Engineer: The target is a type II toxin-antitoxin system HicA family toxin from Eubacteriales.

Target sequence: MSKNLDDILKNKGDLKPRQVEKVFNANGWYIVRTNNHNIYKKKGRPELVIAPIGNMNWKTFRDTCKRCGMAM

Starting nanobody, numbered sequentially along the chain: EVQLQESGGGLVQAGGSLRLSCAASGSISSINRMGWYRQAPGKQREVVAVIFSDGDIDYVDSVKGRFTISRDNAKNTVYLQMNSLKPEDTAVYYCNVPVSSDYGSSEWGKGTLVTVSS

Backbone model:
Amino acid sequence: MSKNLDDILKNKGDLKPRQVEKVFNANGWYIVRTNNHNIYKKKGRPELVIAPIGNMNWKTFRDTCKRCGMAM
Amino acid sequence: EVQLQESGGGLVQAGGSLRLSCAASGSISSINRMGWYRQAPGKQREVVAVIFSDGDIDYVDSVKGRFTISRDNAKNTVYLQMNSLKPEDTAVYYCNVPVSSDYGSSEWGKGTLVTVSS
Repeated sequence: MSKNLDDILKNKGDLKPRQVEKVFNANGWYIVRTNNHNIYKKKGRPELVIAPIGNMNWKTFRDTCKRCGMAM
Repeated sequence: EVQLQESGGGLVQAGGSLRLSCAASGSISSINRMGWYRQAPGKQREVVAVIFSDGDIDYVDSVKGRFTISRDNAKNTVYLQMNSLKPEDTAVYYCNVPVSSDYGSSEWGKGTLVTVSS
């Protein structure tokens, strides 16, 4: 994870949807559908990333970022 | 701060064409992708087309061969040419740019209504 992402995660607080979107967009993940969840895709990757419409648990956010190789 | 303004929507007969425009009022020089989305009544907002800074384009399958996205970086404008329109294309169309730390929270336009009658 990047230095900036590590700074965000050190607070161990749940993330607001806008914060999650900023990190995901910065790493090339863009919304493809939004309803009860935000569904993200990245060009060249087969998987989808799902985030809640509301606040995201910081551990889930950390694990998602790690799995997807995200940096800030 | 970047504000987005969609235009070009309207009422059109099936088989007809429309060209949507999305003009940005501020600098978008750092934007690496721009896209068009749509939301029909009672449905989720879904991607229609995305254009990337390297020139690659991704379309949802239902519009391939009928819709063409393009961008004019000098004018900070994104276009969606919609041909062979079907009633299923009826929706409010939104343009979108990625959220960034250098821009405000308004990265969606207000939308432009496209109605396709049979």

Analyst: All structures and binding outcomes here are computational estimates, and none has been measured.

Engineer: Is p.Asp58Leu, in the binder's CDR2, predicted to impair binding?

Analyst: Yes, predicted binding is impaired. A carboxylate gives way to a hydrophobic side chain, but neither this design nor the starting one has a reliable placement on the target, so contacts cannot explain the loss.

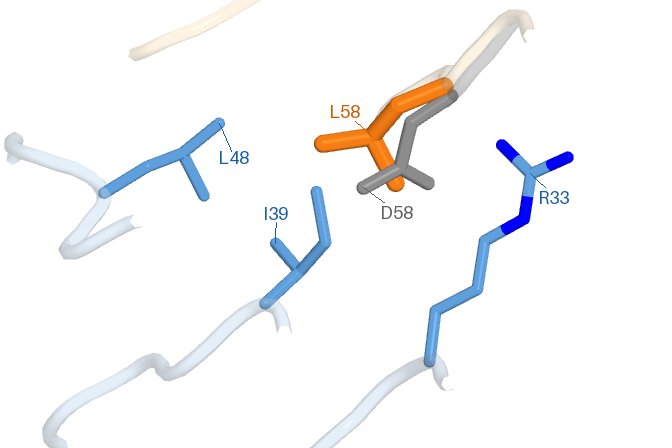
Close-up of p.Asp58Leu, with the old side chain gray, the new one orange, and target Arg33, Ile39 and Leu48 blue. Only one of the repeated predictions is pictured each time, with dashes for its possible hydrogen bonds; the text goes by what most predictions agree on, which may be fewer bonds.

Engineer: Do p.Arg33Pro in CDR1 and p.Asp54Phe and p.Asp58Ser in CDR2 make the modelled binder stick better?

Analyst: No, they make predicted binding worse. Three charges disappear and proline constrains the backbone, but with the binding geometry unresolved, no single substitution can be blamed.

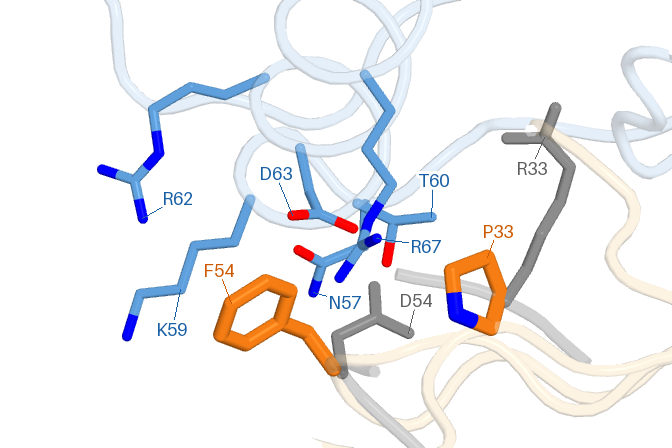
Binder p.Arg33Pro and p.Asp54Phe, with target residues including Lys59, Arg62, Asp63 and Arg67.

Engineer: Does p.Arg33Glu alone weaken or strengthen the computed association?

Analyst: It weakens it in the prediction. This reverses a charge in CDR1, though neither residue has dependable contacts to compare.

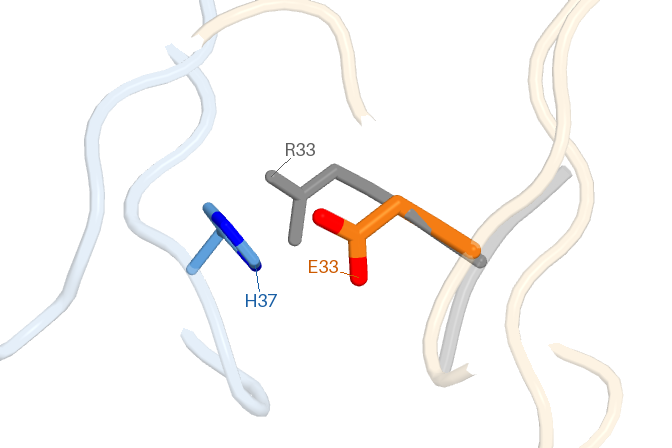
Binder p.Arg33Glu, shown with target His37.

Engineer: Is the p.Asp56Thr design, altered in CDR2, expected to bind more strongly or weakly than the baseline?

Analyst: Neither, it is predicted to be about on par. Losing this negative charge seems tolerated, but the placement stays uncertain and the starting design remains the baseline.

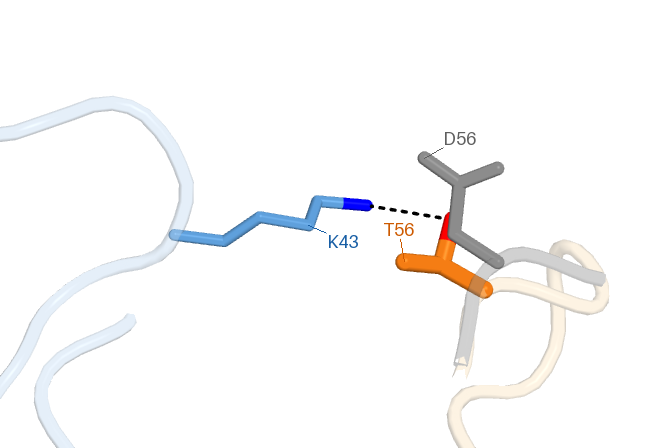
Binder p.Asp56Thr, shown with target Lys43.

Engineer: Do p.Asp54Tyr and p.Asp58Trp, with p.Ser105Gln in CDR3, impair modelled binding?

Analyst: Yes, modelled binding suffers. Two CDR2 acids become bulky aromatics and a small hydroxyl becomes a longer amide. Without a trustworthy complex, the cause stays open.

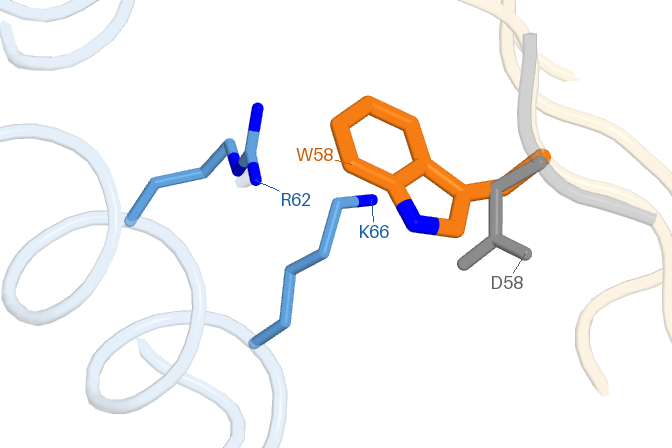
Binder p.Asp58Trp, shown with target Arg62 and Lys66.

Engineer: Is p.Phe52Gly expected to make the binder stick better?

Analyst: No, predicted binding gets worse. Glycine removes an aromatic surface from CDR2 and may loosen its backbone, but there are no reliable contacts to confirm either explanation.

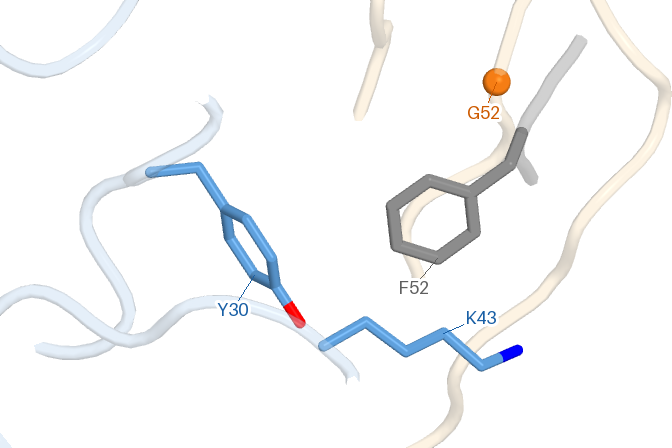
Binder p.Phe52Gly, shown with target Tyr30 and Lys43.

Engineer: Does p.Gly104Arg, in CDR3, weaken or strengthen the predicted association?

Analyst: It is predicted to weaken it. A flexible position gains a long, positive side chain. The binder still has no settled placement, so the reason is unclear.

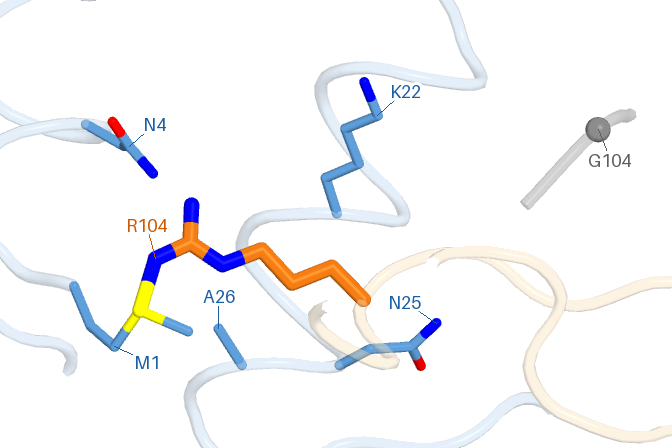
Binder p.Gly104Arg, with target residues including Lys22, Asn25 and Ala26.

Engineer: Is the p.Ser105Asn design a stronger or weaker predicted binder than the baseline?

Analyst: Stronger in the prediction, and it becomes the baseline. Where the serine design has no clear placement, binder Asn105 rests against Arg18 and Lys22 on a target helix, hydrogen bonding to Glu21 and the Arg18 backbone. Its amide reaches farther than serine's hydroxyl and offers more hydrogen-bonding options, which plausibly suits this polar surface.

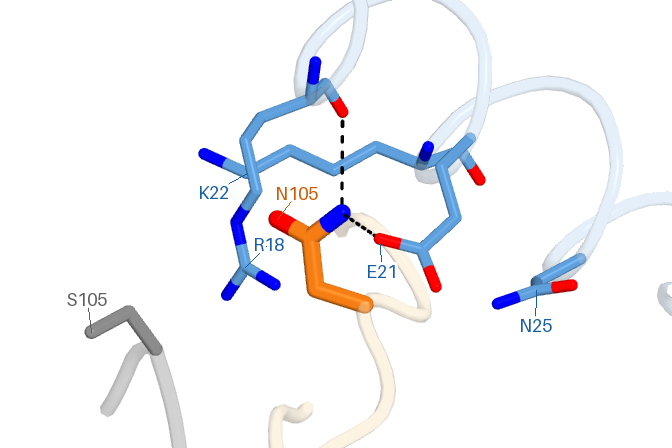
Binder p.Ser105Asn, shown with target Arg18, Glu21, Lys22 and Asn25.

Engineer: On that baseline, does p.Arg33Lys impair computed binding?

Analyst: Yes, computed binding is severely impaired. Binder Arg33 hydrogen bonds to target Asn25 and lies against target Tyr30, whereas the lysine design cannot be placed reliably. Charge is conserved, so this arrangement may depend on arginine's flat, branched end.

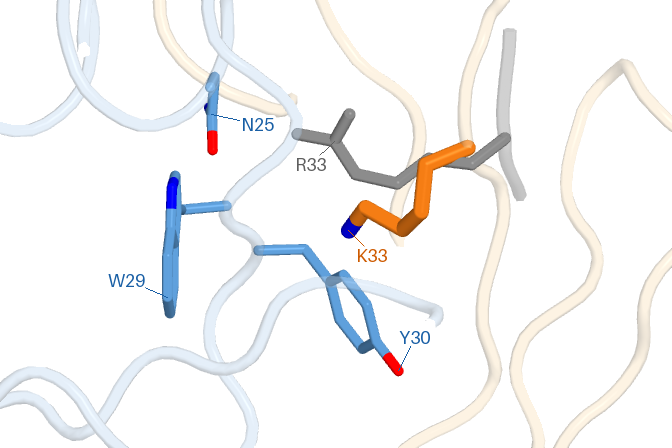
Binder p.Arg33Lys overlaid on the earlier pose, with target Asn25, Trp29 and Tyr30.

Engineer: Do p.Val99Ile, p.Ser100Tyr and p.Gly104Thr, all in CDR3, make the modelled binder stick better?

Analyst: No, predicted binding is far worse. In the baseline, binder Val99 and Ser100 make no lasting contact, while the Gly104 backbone hydrogen bonds to target Asn25. Enlarging all three leaves no credible placement. The loop may be distorted, but the individual effects cannot be separated.

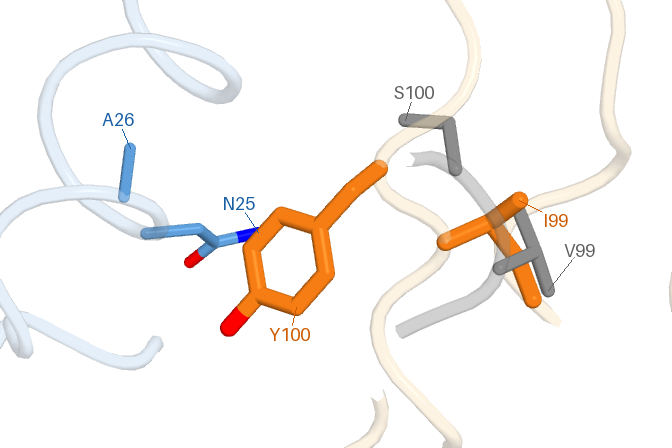
Binder p.Ser100Tyr and p.Val99Ile overlaid on the earlier pose, with target Asn25 and Ala26.

Engineer: Does combining p.Arg33Lys, p.Ser100Tyr and p.Tyr103Gly weaken or strengthen the computed association?

Analyst: It greatly strengthens the computed association, and all three join Asn105 in the baseline. Unlike serine, binder Tyr100 lies across target Glu21, Lys22 and Asn25 and hydrogen bonds to Asn25. Binder Gly103 gives up the old tyrosine's contact with target Lys22. Binder Lys33 simply rests against target Asn25, without arginine's hydrogen bond or Tyr30 contact.

The whole binder also shifts. Its Asn32 gains a hydrogen bond to the target's Asn25 backbone, its Val47 meets target Tyr30, and its Phe52 meets target Asn25. Binder Tyr37 and Gln44 leave target Val32 and Arg33, respectively, and binder Arg45 loses a backbone hydrogen bond with target Thr34. Two of these substitutions also appear in much poorer designs, so their value seems to depend on context. Perhaps removing Tyr103 lets Tyr100 settle on the helix.

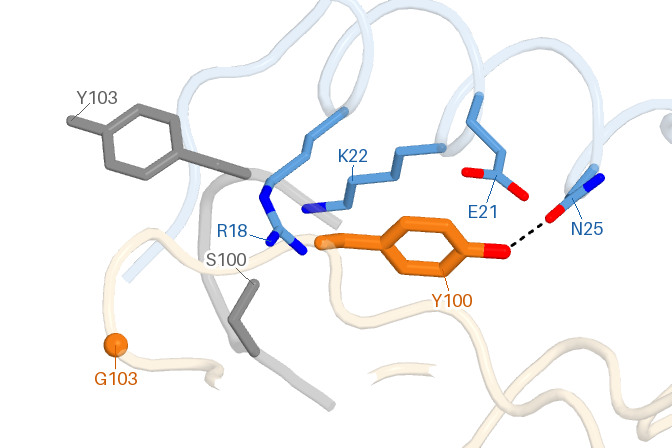
Binder p.Ser100Tyr and p.Tyr103Gly, shown with target Arg18, Glu21, Lys22 and Asn25.

Engineer: Is the p.Tyr100Asp design expected to be a stronger or weaker binder than this baseline?

Analyst: Much weaker, by prediction. Binder Asp100 forms a salt bridge with target Lys22 but loses tyrosine's broad packing and hydrogen bond. Binder Asn32 and Lys33 lose their contacts with target Asn25, and binder Val47 leaves target Tyr30. Binder Lys33 moves onto Tyr30, and binder Arg45 regains its backbone bond with target Thr34. This partial return to the earlier contacts suggests that Tyr100 holds the shifted arrangement in a way one charge pair cannot.

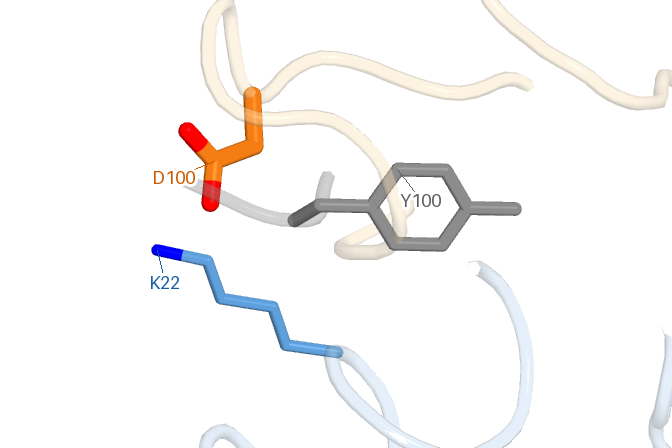
Binder p.Tyr100Asp, shown with target Lys22.

Engineer: Does p.Gly104Thr on its own impair predicted binding?

Analyst: No, it improves predicted binding and enters the baseline. Binder Gly104 only grazes target Arg18, and Thr104 has no persistent target contact, so contacts do not explain the gain. Threonine might steady the loop now that position 103 is glycine.

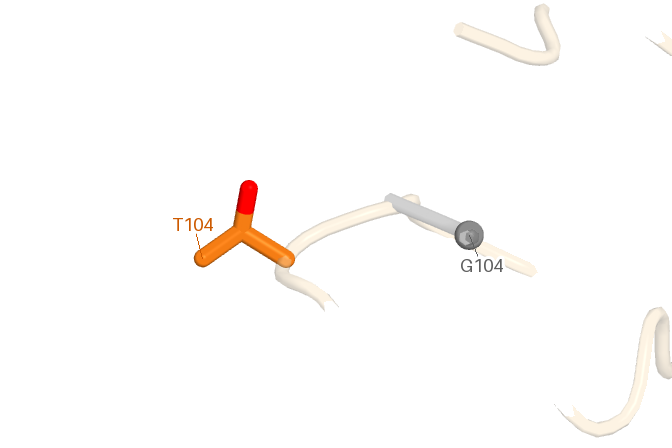
Binder p.Gly104Thr, with no target residue near enough to be drawn.

Engineer: Are p.Lys33Arg, p.Asp58Tyr and p.Tyr100Glu expected to make the binder stick better?

Analyst: No, predicted binding is far worse, and the placement becomes unreliable. In the baseline, binder Lys33 touches target Asn25 and Tyr100 covers the target helix. Binder Asp58 hydrogen bonds to target Tyr30 and sits against both it and Lys43. Losing the ring at 100 fits the aspartate result, though the other substitutions may contribute.

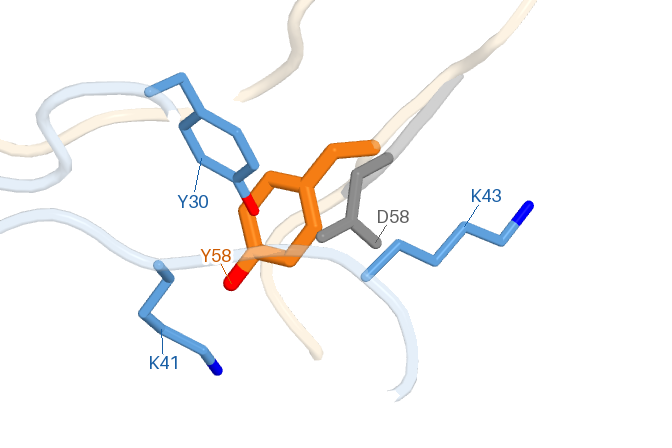
Binder p.Asp58Tyr overlaid on the earlier pose, with target Tyr30, Lys41 and Lys43.

Engineer: Do p.Ile57Glu, p.Asp58Met and p.Glu107Gln weaken or strengthen the modelled association?

Analyst: They sharply weaken the modelled association, leaving no dependable new contacts. In the baseline's CDR2, the Ile57 backbone hydrogen bonds to target Lys43, and Asp58 engages target Tyr30 and Lys43. In its CDR3, Glu107 lies against target Arg18 and forms a salt bridge with it, although target Glu21 brings a like charge close. Methionine would forfeit the Tyr30 hydrogen bond and glutamine the salt bridge, but neither effect is isolated.

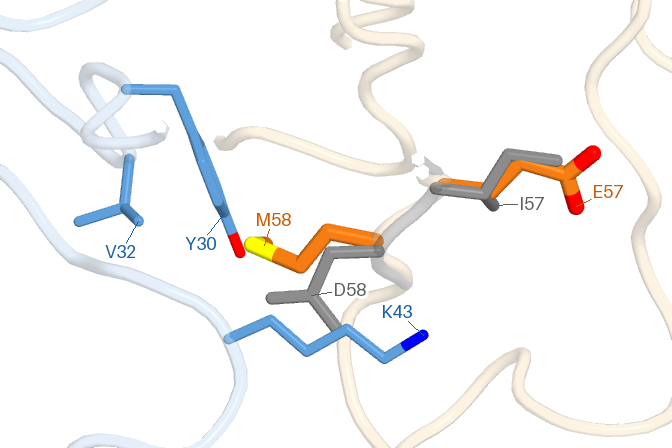
Binder p.Asp58Met and p.Ile57Glu overlaid on the earlier pose, with target Tyr30, Val32 and Lys43.

Engineer: With p.Asp58Tyr, p.Tyr100Asp and p.Ser101Gly, is predicted binding stronger or weaker than the baseline's?

Analyst: Far weaker in the prediction, with no convincing placement. Binder Asp58's contacts with target Tyr30 and Lys43 are at stake, as are Tyr100's hold on the helix and Ser101's backbone hydrogen bond to target Arg18. Since p.Tyr100Asp is damaging alone, it probably accounts for at least part of the loss.

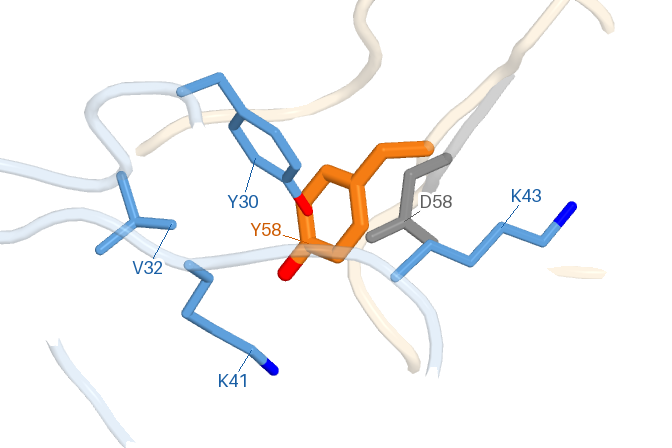
Binder p.Asp58Tyr overlaid on the earlier pose, with target Tyr30, Val32, Lys41 and Lys43.

Engineer: Which design comes out best overall?

Analyst: The one carrying p.Arg33Lys, p.Ser100Tyr, p.Tyr103Gly, p.Gly104Thr and p.Ser105Asn. Its predicted binding is far better than the starting design's, and its interface is modelled with confidence.

Final sequence: EVQLQESGGGLVQAGGSLRLSCAASGSISSINKMGWYRQAPGKQREVVAVIFSDGDIDYVDSVKGRFTISRDNAKNTVYLQMNSLKPEDTAVYYCNVPVYSDGTNSEWGKGTLVTVSS

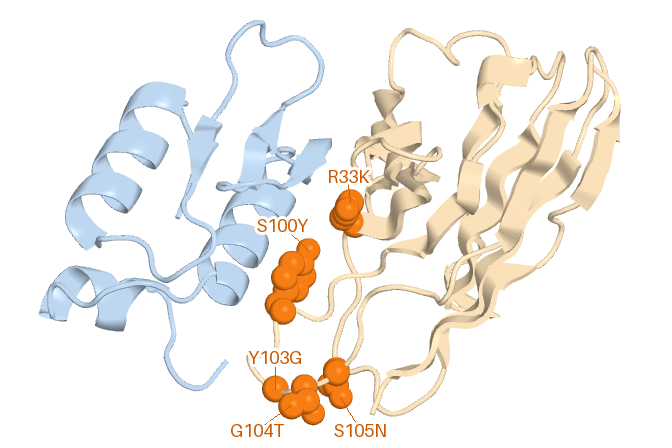
The whole final complex, with the target pale blue, the binder pale orange and side chains that differ from the start as orange spheres.

Engineer: What does this target want from a binder?

Analyst: The predictions favor covering its helix and the neighboring strand. On the helix, they favor an aromatic that can hydrogen bond, binder Tyr100, over target Glu21, Lys22 and Asn25, with binder Asn32 and Lys33 also meeting Asn25. Acidic binder Asp102 and Glu107 pair with target Lys16 and Arg18.

On the strand, hydrophobic binder Val47, Val50 and Phe52 gather around target Tyr30, and the short, polar Asp58 hydrogen bonds to it. Binder Tyr37 and the Val47 backbone hydrogen bond to the target backbone at Ile31 and Val32.

Threonine is favored at binder position 104 in this loop context. Asn105 helps in the earlier arrangement, though it is not among the final contacts. The predictions argue against an acid at binder position 100 and, less directly, against replacing Asp58 or stripping Phe52 of its ring. They also favor judging substitutions in combination, since Lys33 is harmful alone yet belongs to the best design.